Reshaping a minibinder against an actinomycete nitroreductase

The starting design is a minibinder of 69 residues, whose three helices and connecting loops sit against a mostly helical patch of a nitroreductase from Actinomycetes.

Target sequence: MGLIDHRPRRLLRRALRMPLWLYRHDLGWLLGTRVVYLATRGRRTGLRRETVLEVVGLNRAAGTVYVVSGWGARSDWYRNLLSAPALEIRLGRRRLQAPRHRFLDAEECRSLLIGYRARHPYAWKVIAPMLGFPADPSGIRGLDRVRAVSFSPASRPTPYRNDDEPARA

Starting binder: DEDLLDGEEIFRRRFGRPLSPKEREAGADFALRFLAGEGDLFEDGRISREERERRRDRFFDAFKAYLAA

Computed backbone of the complex, before any changes:
Amino acid sequence: MGLIDHRPRRLLRRALRMPLWLYRHDLGWLLGTRVVYLATRGRRTGLRRETVLEVVGLNRAAGTVYVVSGWGARSDWYRNLLSAPALEIRLGRRRLQAPRHRFLDAEECRSLLIGYRARHPYAWKVIAPMLGFPADPSGIRGLDRVRAVSFSPASRPTPYRNDDEPARA
Amino acid sequence: DEDLLDGEEIFRRRFGRPLSPKEREAGADFALRFLAGEGDLFEDGRISREERERRRDRFFDAFKAYLAA
Repeated sequence: MGLIDHRPRRLLRRALRMPLWLYRHDLGWLLGTRVVYLATRGRRTGLRRETVLEVVGLNRAAGTVYVVSGWGARSDWYRNLLSAPALEIRLGRRRLQAPRHRFLDAEECRSLLIGYRARHPYAWKVIAPMLGFPADPSGIRGLDRVRAVSFSPASRPTPYRNDDEPARA
Repeated sequence: DEDLLDGEEIFRRRFGRPLSPKEREAGADFALRFLAGEGDLFEDGRISREERERRRDRFFDAFKAYLAA
């Protein structure tokens, strides 16, 4: 927080813009599958809005990617999805036009985050403060405010096992 | 064919060879170094396709030089 308000603000802004630059120049493959590019239609303007999100889960066989909104329904990309389908996602080497999306329920979201921490403890150290969680996900509070979304190819669901997909109850 | 248009395929088409596993691993570190000097991070929204391709080509030329070092 203090760094955003001081001299390194310019460097922080560049670091936040670097992933978007790579995707815009067909270089997103360099970011692997840890982040995903999402384009939505702005709910107020109708204009294309672009953002880069952390991948919290990935079903490689089905091509399904899972993301979370730490600000819940207050994030612009999440609210845009409530109004219209996503325009595009780009993940590693893949680009999906008009992917299907699904809003996850609270238990799915919990399972997703617990699995994510177990697989990516260093990334969890970055993401947990953004989500308002303690370091121990078994005691996660405020999950009722966290929202999770999956994106899938429009025509090819393959419901085989995946390493990052949350268990469904 | 979207799965075939990743940066590895673009590199192969431009430079006539595939990336090695070590070169692919080095790519993210190089991207950070290259973009530290890039002045146009904030002005991407209205550039032409041709300008985007030119910027990508500069990136790959620099990447090739980095890999040769």

Binder helix 2 rests A31 and L35 on the hydrophobic surface formed by target M18, W21 and L22, and the following loop adds L41 and F42. Helix 3 runs past target R24, H25, L27 and L30, while E8 and L19 meet target W29. Salt bridges join D6 to target R93, D44 to target R24, and R56 to target D26.

Every structure and outcome here is a computed prediction, not a laboratory measurement. Each step mutates the parent, meaning the best design so far. Residues belong to the binder unless marked as the target's.

1. E2 in helix 1 grazes target R95, and R55 in helix 3 lies against target H25. What does E2->D/R55->Y do to the interaction? It is predicted to loosen it, so the parent stays. The variant cannot be placed reliably on the target. A rigid ring may suit the space beside the histidine less well than a flexible arginine, but either mutation could be responsible.

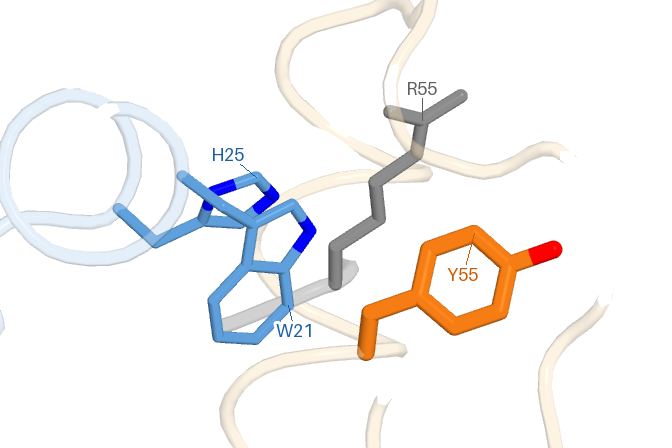
R55->Y near target W21 and H25, with the old side chain in gray, the new one in orange and target residues in blue. Here and below, any dashes link polar atoms that lie close in one sampled model; the discussion ignores those that don't recur across predictions.

2. G7 in helix 1 lightly touches target D26 and W29, and A36 in helix 2 makes a backbone hydrogen bond to target R14. Is the G7->V/A36->S version a better binder? No, it is predicted to be poorer, and it is dropped. No dependable binding arrangement emerges. Valine may crowd a spot where glycine fits, or serine may weaken the helix.

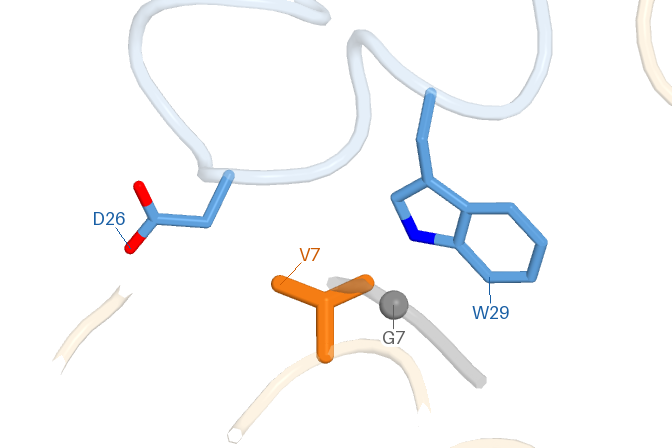
G7->V beside target D26 and W29.

3. L35 in helix 2 covers target M18, W21 and L22 and makes a backbone hydrogen bond to target R14. Loop residue L41 touches target R14, M18 and W21. Is binding lower or higher after L35->Q/L41->N? Lower, by prediction, and the parent stands. The variant's position is uncertain, but polar amides are plausibly poor replacements for leucines on so hydrophobic a surface.

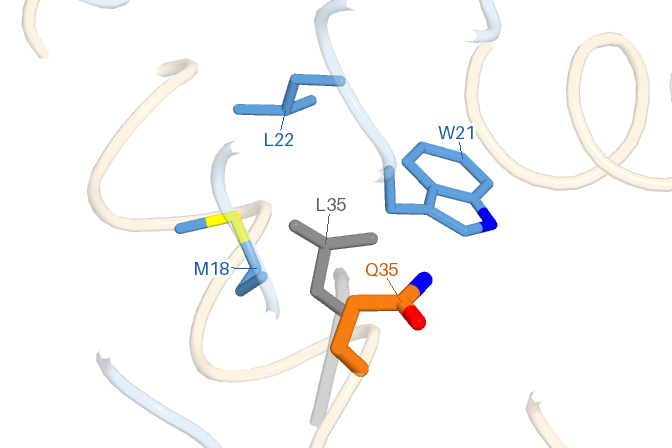
L35->Q with target M18, W21 and L22.

4. L35 therefore still lies on target M18, W21 and L22. Is L35->V harmful or helpful? Helpful to predicted binding, and the variant becomes the parent. V35 keeps those hydrophobic contacts, though the backbone hydrogen bond to target R14 goes. The site seems to suit a side chain that is smaller but still nonpolar.

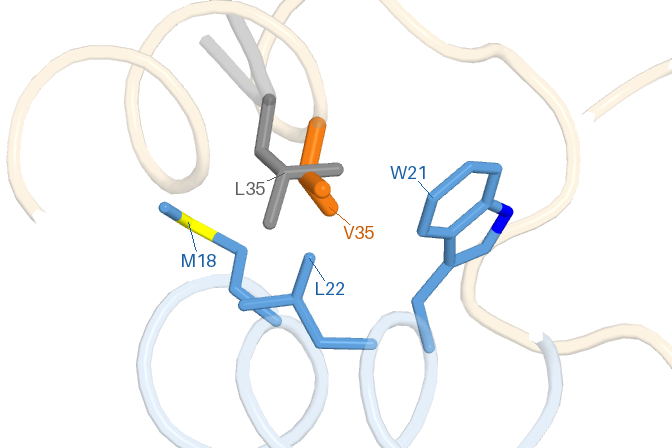
L35->V with target M18, W21 and L22.

5. Loop residue F42 leans on target R13, R14 and R17, and F60 in helix 3 on target L27. What does F42->R/F60->V do to the interaction? It tightens the modelled interaction, and both mutations are kept. Neither new residue holds a steady contact, but the binder shifts, bringing F59 onto target W21 and L22. Packing is lost between D6 and target R93, V35 and target L22, and L41 and target R14. The gain may come from the new seating of F59, though neither mutation can be credited alone.

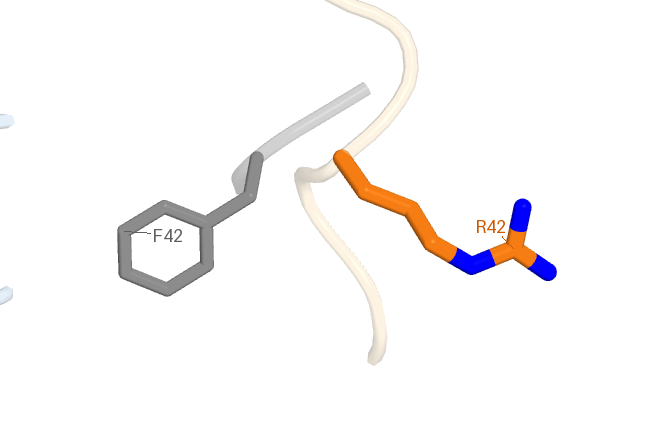
F42->R, with the old binder laid onto the new pose and no target residue near enough to draw.

6. L5 in helix 1 touches target R95. In helix 2, A31 sits on target M18 and L22, and F34 on target W21. Does L5->V/A31->E/F34->V make a better binder? No, the prediction is far poorer, and the parent is unchanged. There is no trustworthy bound structure to inspect. Forcing a charged glutamate against hydrophobic residues is a likely cost, and both valines may also give up packing.

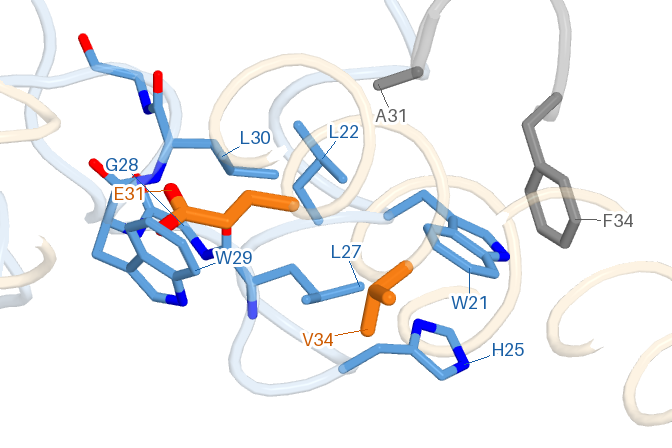
A31->E/F34->V laid onto the earlier design's pose, near target residues including W21, L22, L27 and L30.

7. L32 in helix 2 contacts target A15, while loop residue R46 has no lasting partner on the target. Is L32->D/R46->E harmful or helpful? Helpful, as computed, and both mutations carry forward. The binder shifts again, so that D32 meets target M18 and V35 also reaches target R17. E46 stays free. The added negative charge may suit this arginine-rich target, but no new salt bridge appears to support that idea.

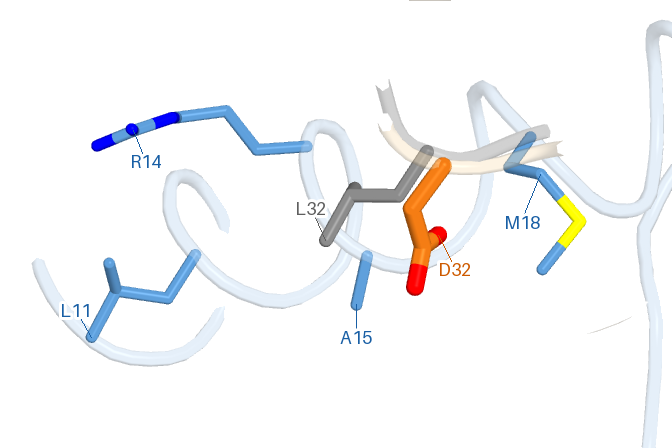
L32->D with target L11, R14, A15 and M18.

8. G45 lies in the loop before helix 3, without a steady target contact. Is binding lower or higher after G45->P? Neither: predicted binding is essentially the same, and the parent keeps glycine. P45 does not engage the target either, and the loop appears to tolerate a stiffer backbone here.

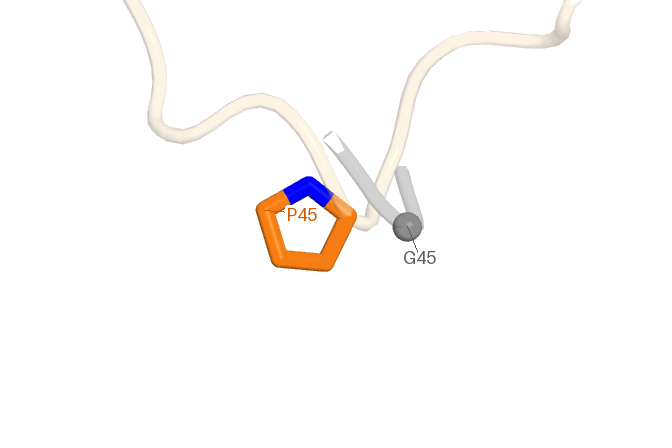
G45->P, with no target residue near enough to draw.

9. L5 in helix 1 has by now no consistent contact with the target. What does L5->P do to the interaction? Nothing notable: the modelled interaction holds, and the mutation is not adopted. P5 is likewise unengaged. Proline usually disrupts a helix, but probably costs little this close to the start of the chain.

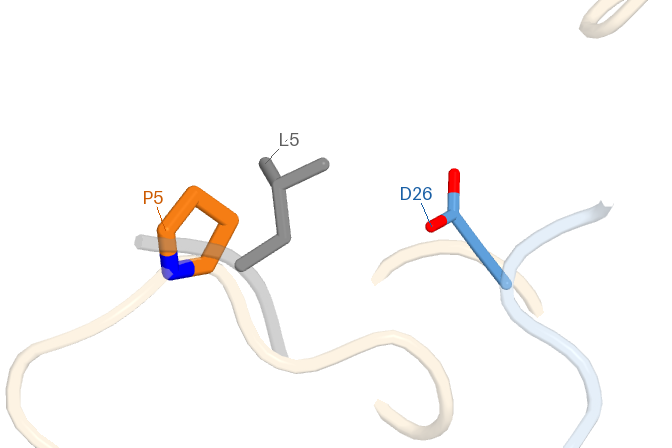
L5->P near target D26.

10. Loop residue D44 rests on target R24 and forms a salt bridge with target R90, but lies near the like charge of target E50. Is the D44->S version a better binder? No, the two are predicted to be on par, and the parent stays. S44 hydrogen bonds to target E50, including through backbone. Relief from repulsion and the new bonds may roughly offset the lost salt bridge.

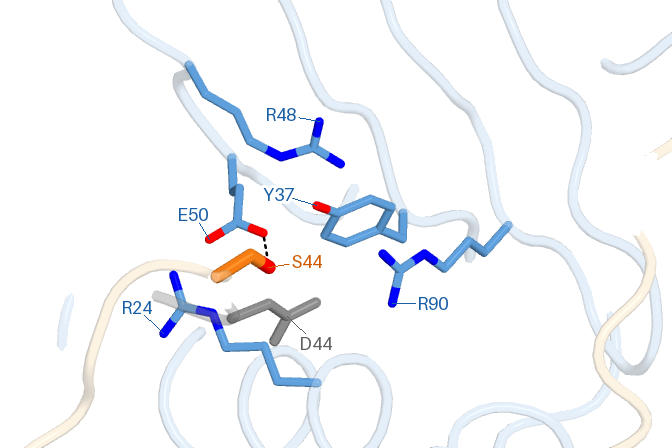
D44->S among target R24, Y37, R48, E50 and R90.

11. G45 remains free in its loop, while R56 in helix 3 pairs with the charge of target D26 and lies along target L27. Is binding lower or higher after G45->P/R56->Q? Lower in the prediction, so neither is kept. P45 skims target R24 and E50. Q56 turns to target H25 and hydrogen bonds to its backbone, and I47 and R55 also gain contacts with that histidine. Since G45->P alone is neutral, the likely cost is the loss of arginine's salt bridge and packing.

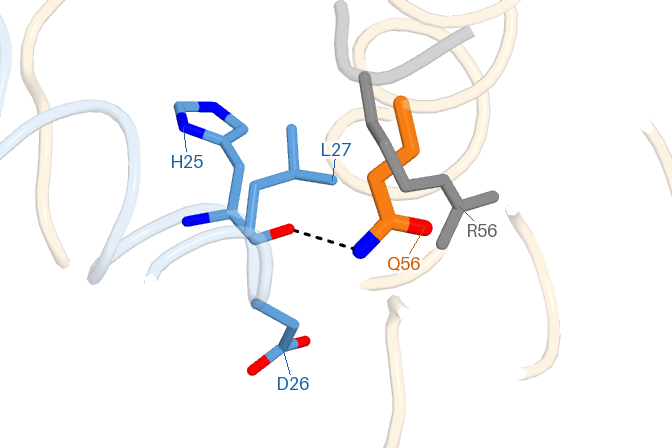
R56->Q with target H25, D26 and L27.

12. In helix 3, R55 now touches target W21 and H25, while Y66 has no regular contact. Is R55->F/Y66->D harmful or helpful? Harmful to modelled binding, and the pair is dropped. F55 meets target H25 and L27, and I47 and R56 gain contacts around target H25, but F34 and F59 both leave target W21. That loss may explain the result. As in step 1, a ring at position 55 is suspect, but a second mutation clouds the case.

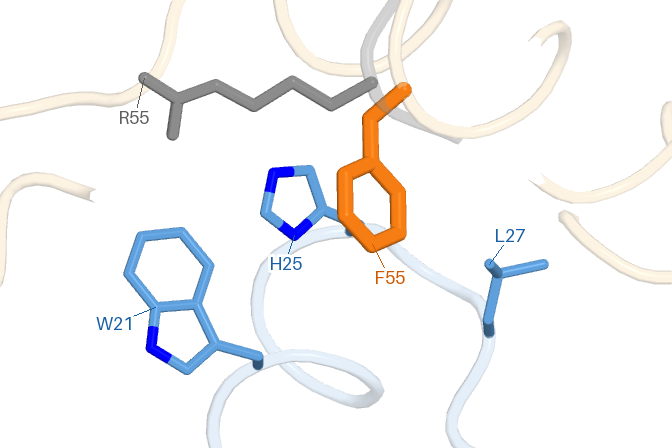
R55->F with target W21, H25 and L27.

13. D6 in helix 1 forms a salt bridge with R93, in a target loop. What does D6->I do to the interaction? It is expected to loosen it, so D6 remains. I6 finds no stable contact, which suggests that the charge pair is useful and that a hydrophobic side chain has nothing to offer in its place.

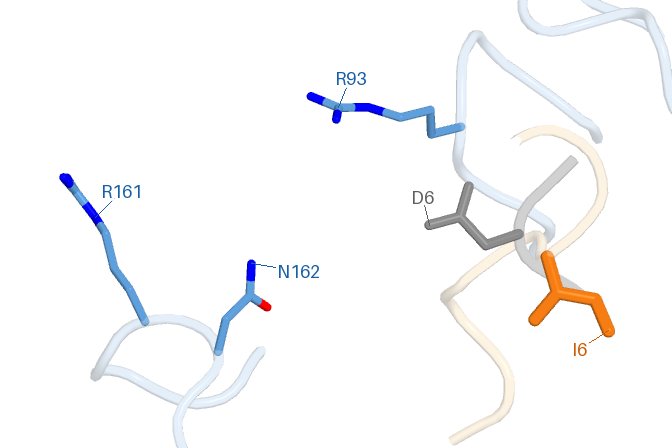
D6->I with target R93, R161 and N162.

14. F59 in helix 3 nestles among target W21, L22, L27 and L30. Does F59->L give a better binder? No, it gives a far poorer one by prediction, and the parent stands. The variant has no convincing placement on the target. Leucine is hydrophobic too, so the size and flat aromatic face of phenylalanine are probably what this site needs.

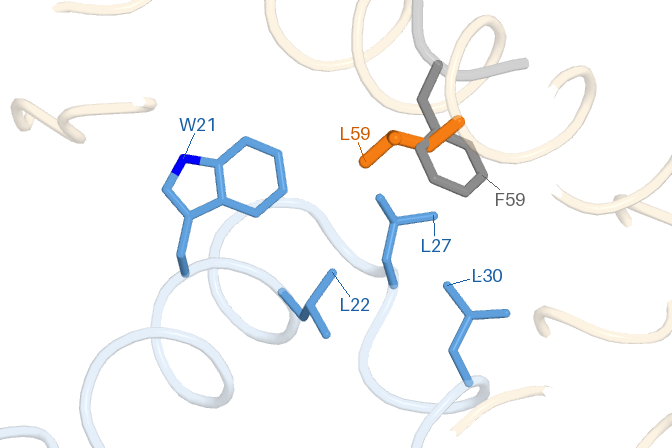
F59->L among target W21, L22, L27 and L30.

15. In helix 2, the binder's own R24 lies on target W29, and A28 just reaches target M18 and L30. Loop residue D44 still sits by target R24, E50 and R90. Is binding lower or higher after R24->I/A28->V/D44->S? Higher, as modelled, and all three enter the parent. I24 contacts target L30, and V28 target L30 and L31. S44 touches target R24 and hydrogen bonds to target E50, while R56 adds packing against target H25. Because D44->S alone is neutral, the gain probably comes from hydrophobic packing by I24, V28 or both.

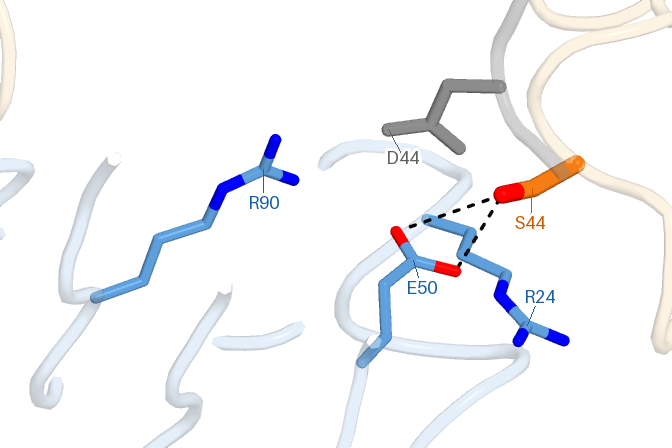
D44->S with target R24, E50 and R90.

16. F34 in helix 2 rests against target W21. Is F34->Y harmful or helpful? Neither, according to the prediction, and F34 stays. Y34 meets the same tryptophan, so the ring presumably does the work and the hydroxyl adds little.

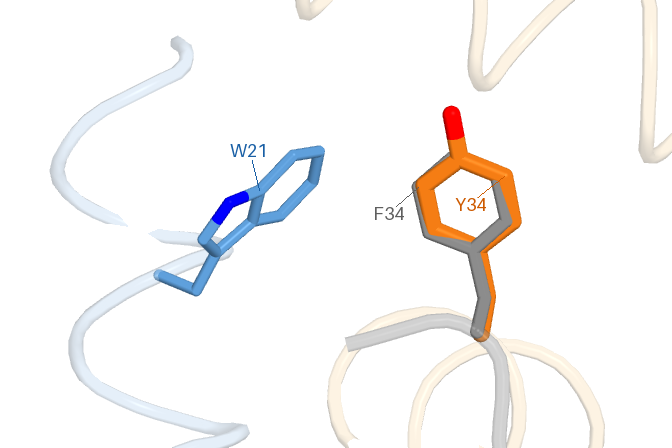
F34->Y beside target W21.

17. G7 in helix 1 brushes target D26 and W29. In helix 2, V28 contacts target L30 and L31, and V35 target R17, M18 and W21. What does G7->A/V28->D/V35->L do to the interaction? It loosens the predicted interaction greatly, and none of the mutations is kept. No reliable complex emerges. An aspartate facing leucines is a likely penalty, but the variant also reverses step 4 and adds bulk at position 7, so the blame cannot be divided.

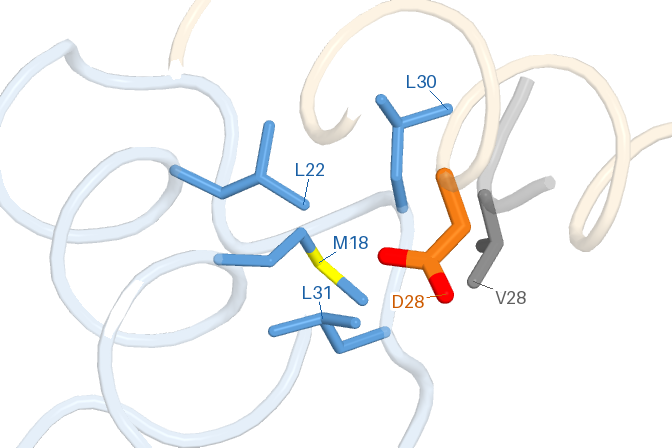
V28->D laid onto the earlier design's pose, with target M18, L22, L30 and L31.

18. Loop residue E38 lies against target W21. Is the E38->W version a better binder? No, they are computed to be on par, and the parent keeps E38. Despite its size, W38 only grazes target W21, so its extra surface apparently goes unused.

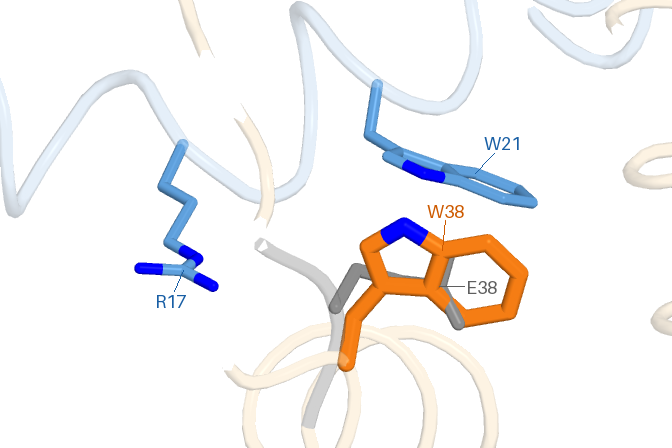
E38->W near target R17 and W21.

19. D32 in helix 2 now makes only a glancing contact with target M18. Is binding lower or higher after D32->S? Neither: it is predicted to be much the same, and the parent stays. S32 touches that methionine just as lightly, suggesting that the negative charge here is not essential.

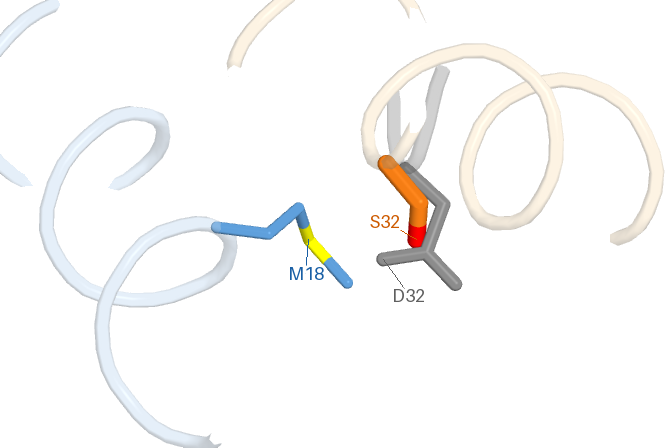
D32->S beside target M18.

The best design overall comes from step 15 and carries R24->I/A28->V/L32->D/L35->V/F42->R/D44->S/R46->E/F60->V. It is predicted to bind far better than the start, with a confidently modelled interface.

Final binder: DEDLLDGEEIFRRRFGRPLSPKEIEAGVDFADRFVAGEGDLRESGEISREERERRRDRFVDAFKAYLAA

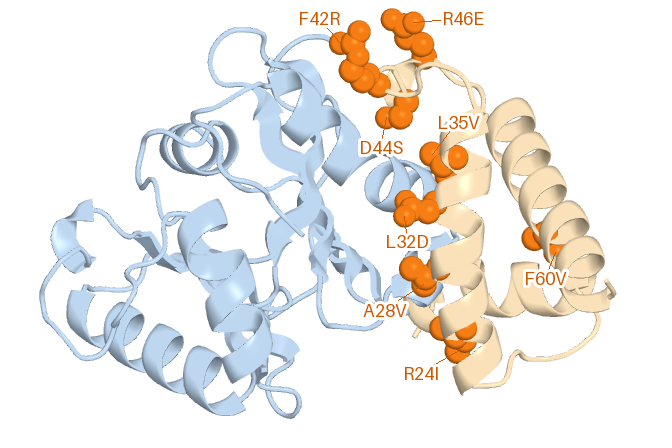
The whole final complex, with the target in pale blue, the binder in pale orange and side chains that differ from the start as orange spheres.

Against this target, the predictions favor close nonpolar coverage of the helical patch made by target M18, W21, L22, L27, L30 and L31. The clearest requirement is phenylalanine at binder position 59, where even leucine falls far short. Helix 2 is best served by compact hydrophobic residues: valine rather than leucine at 35 and, on evidence from combined mutations, I24, V28 and A31. Either phenylalanine or tyrosine at 34 can meet target W21.

Around this core, the predictions favor matched polar partners. Arginine suits position 56, opposite target D26, and probably 55, beside target H25. An acid in helix 1 suits target R93, a role filled by D6 in step 13 and by E8 in the final complex, where E8, F11 and L19 also cover target W29. Position 44 accepts aspartate or serine, and the single mutations tried at 5, 32, 38 and 45 make little difference.

The predictions argue against shrinking F59 or removing the salt bridges to target D26 and R93. Less certainly, since these changes come only in combinations, they disfavor acids at 28 and 31, polar amides at 35 and 41, rings at 55 and anything larger than glycine at 7.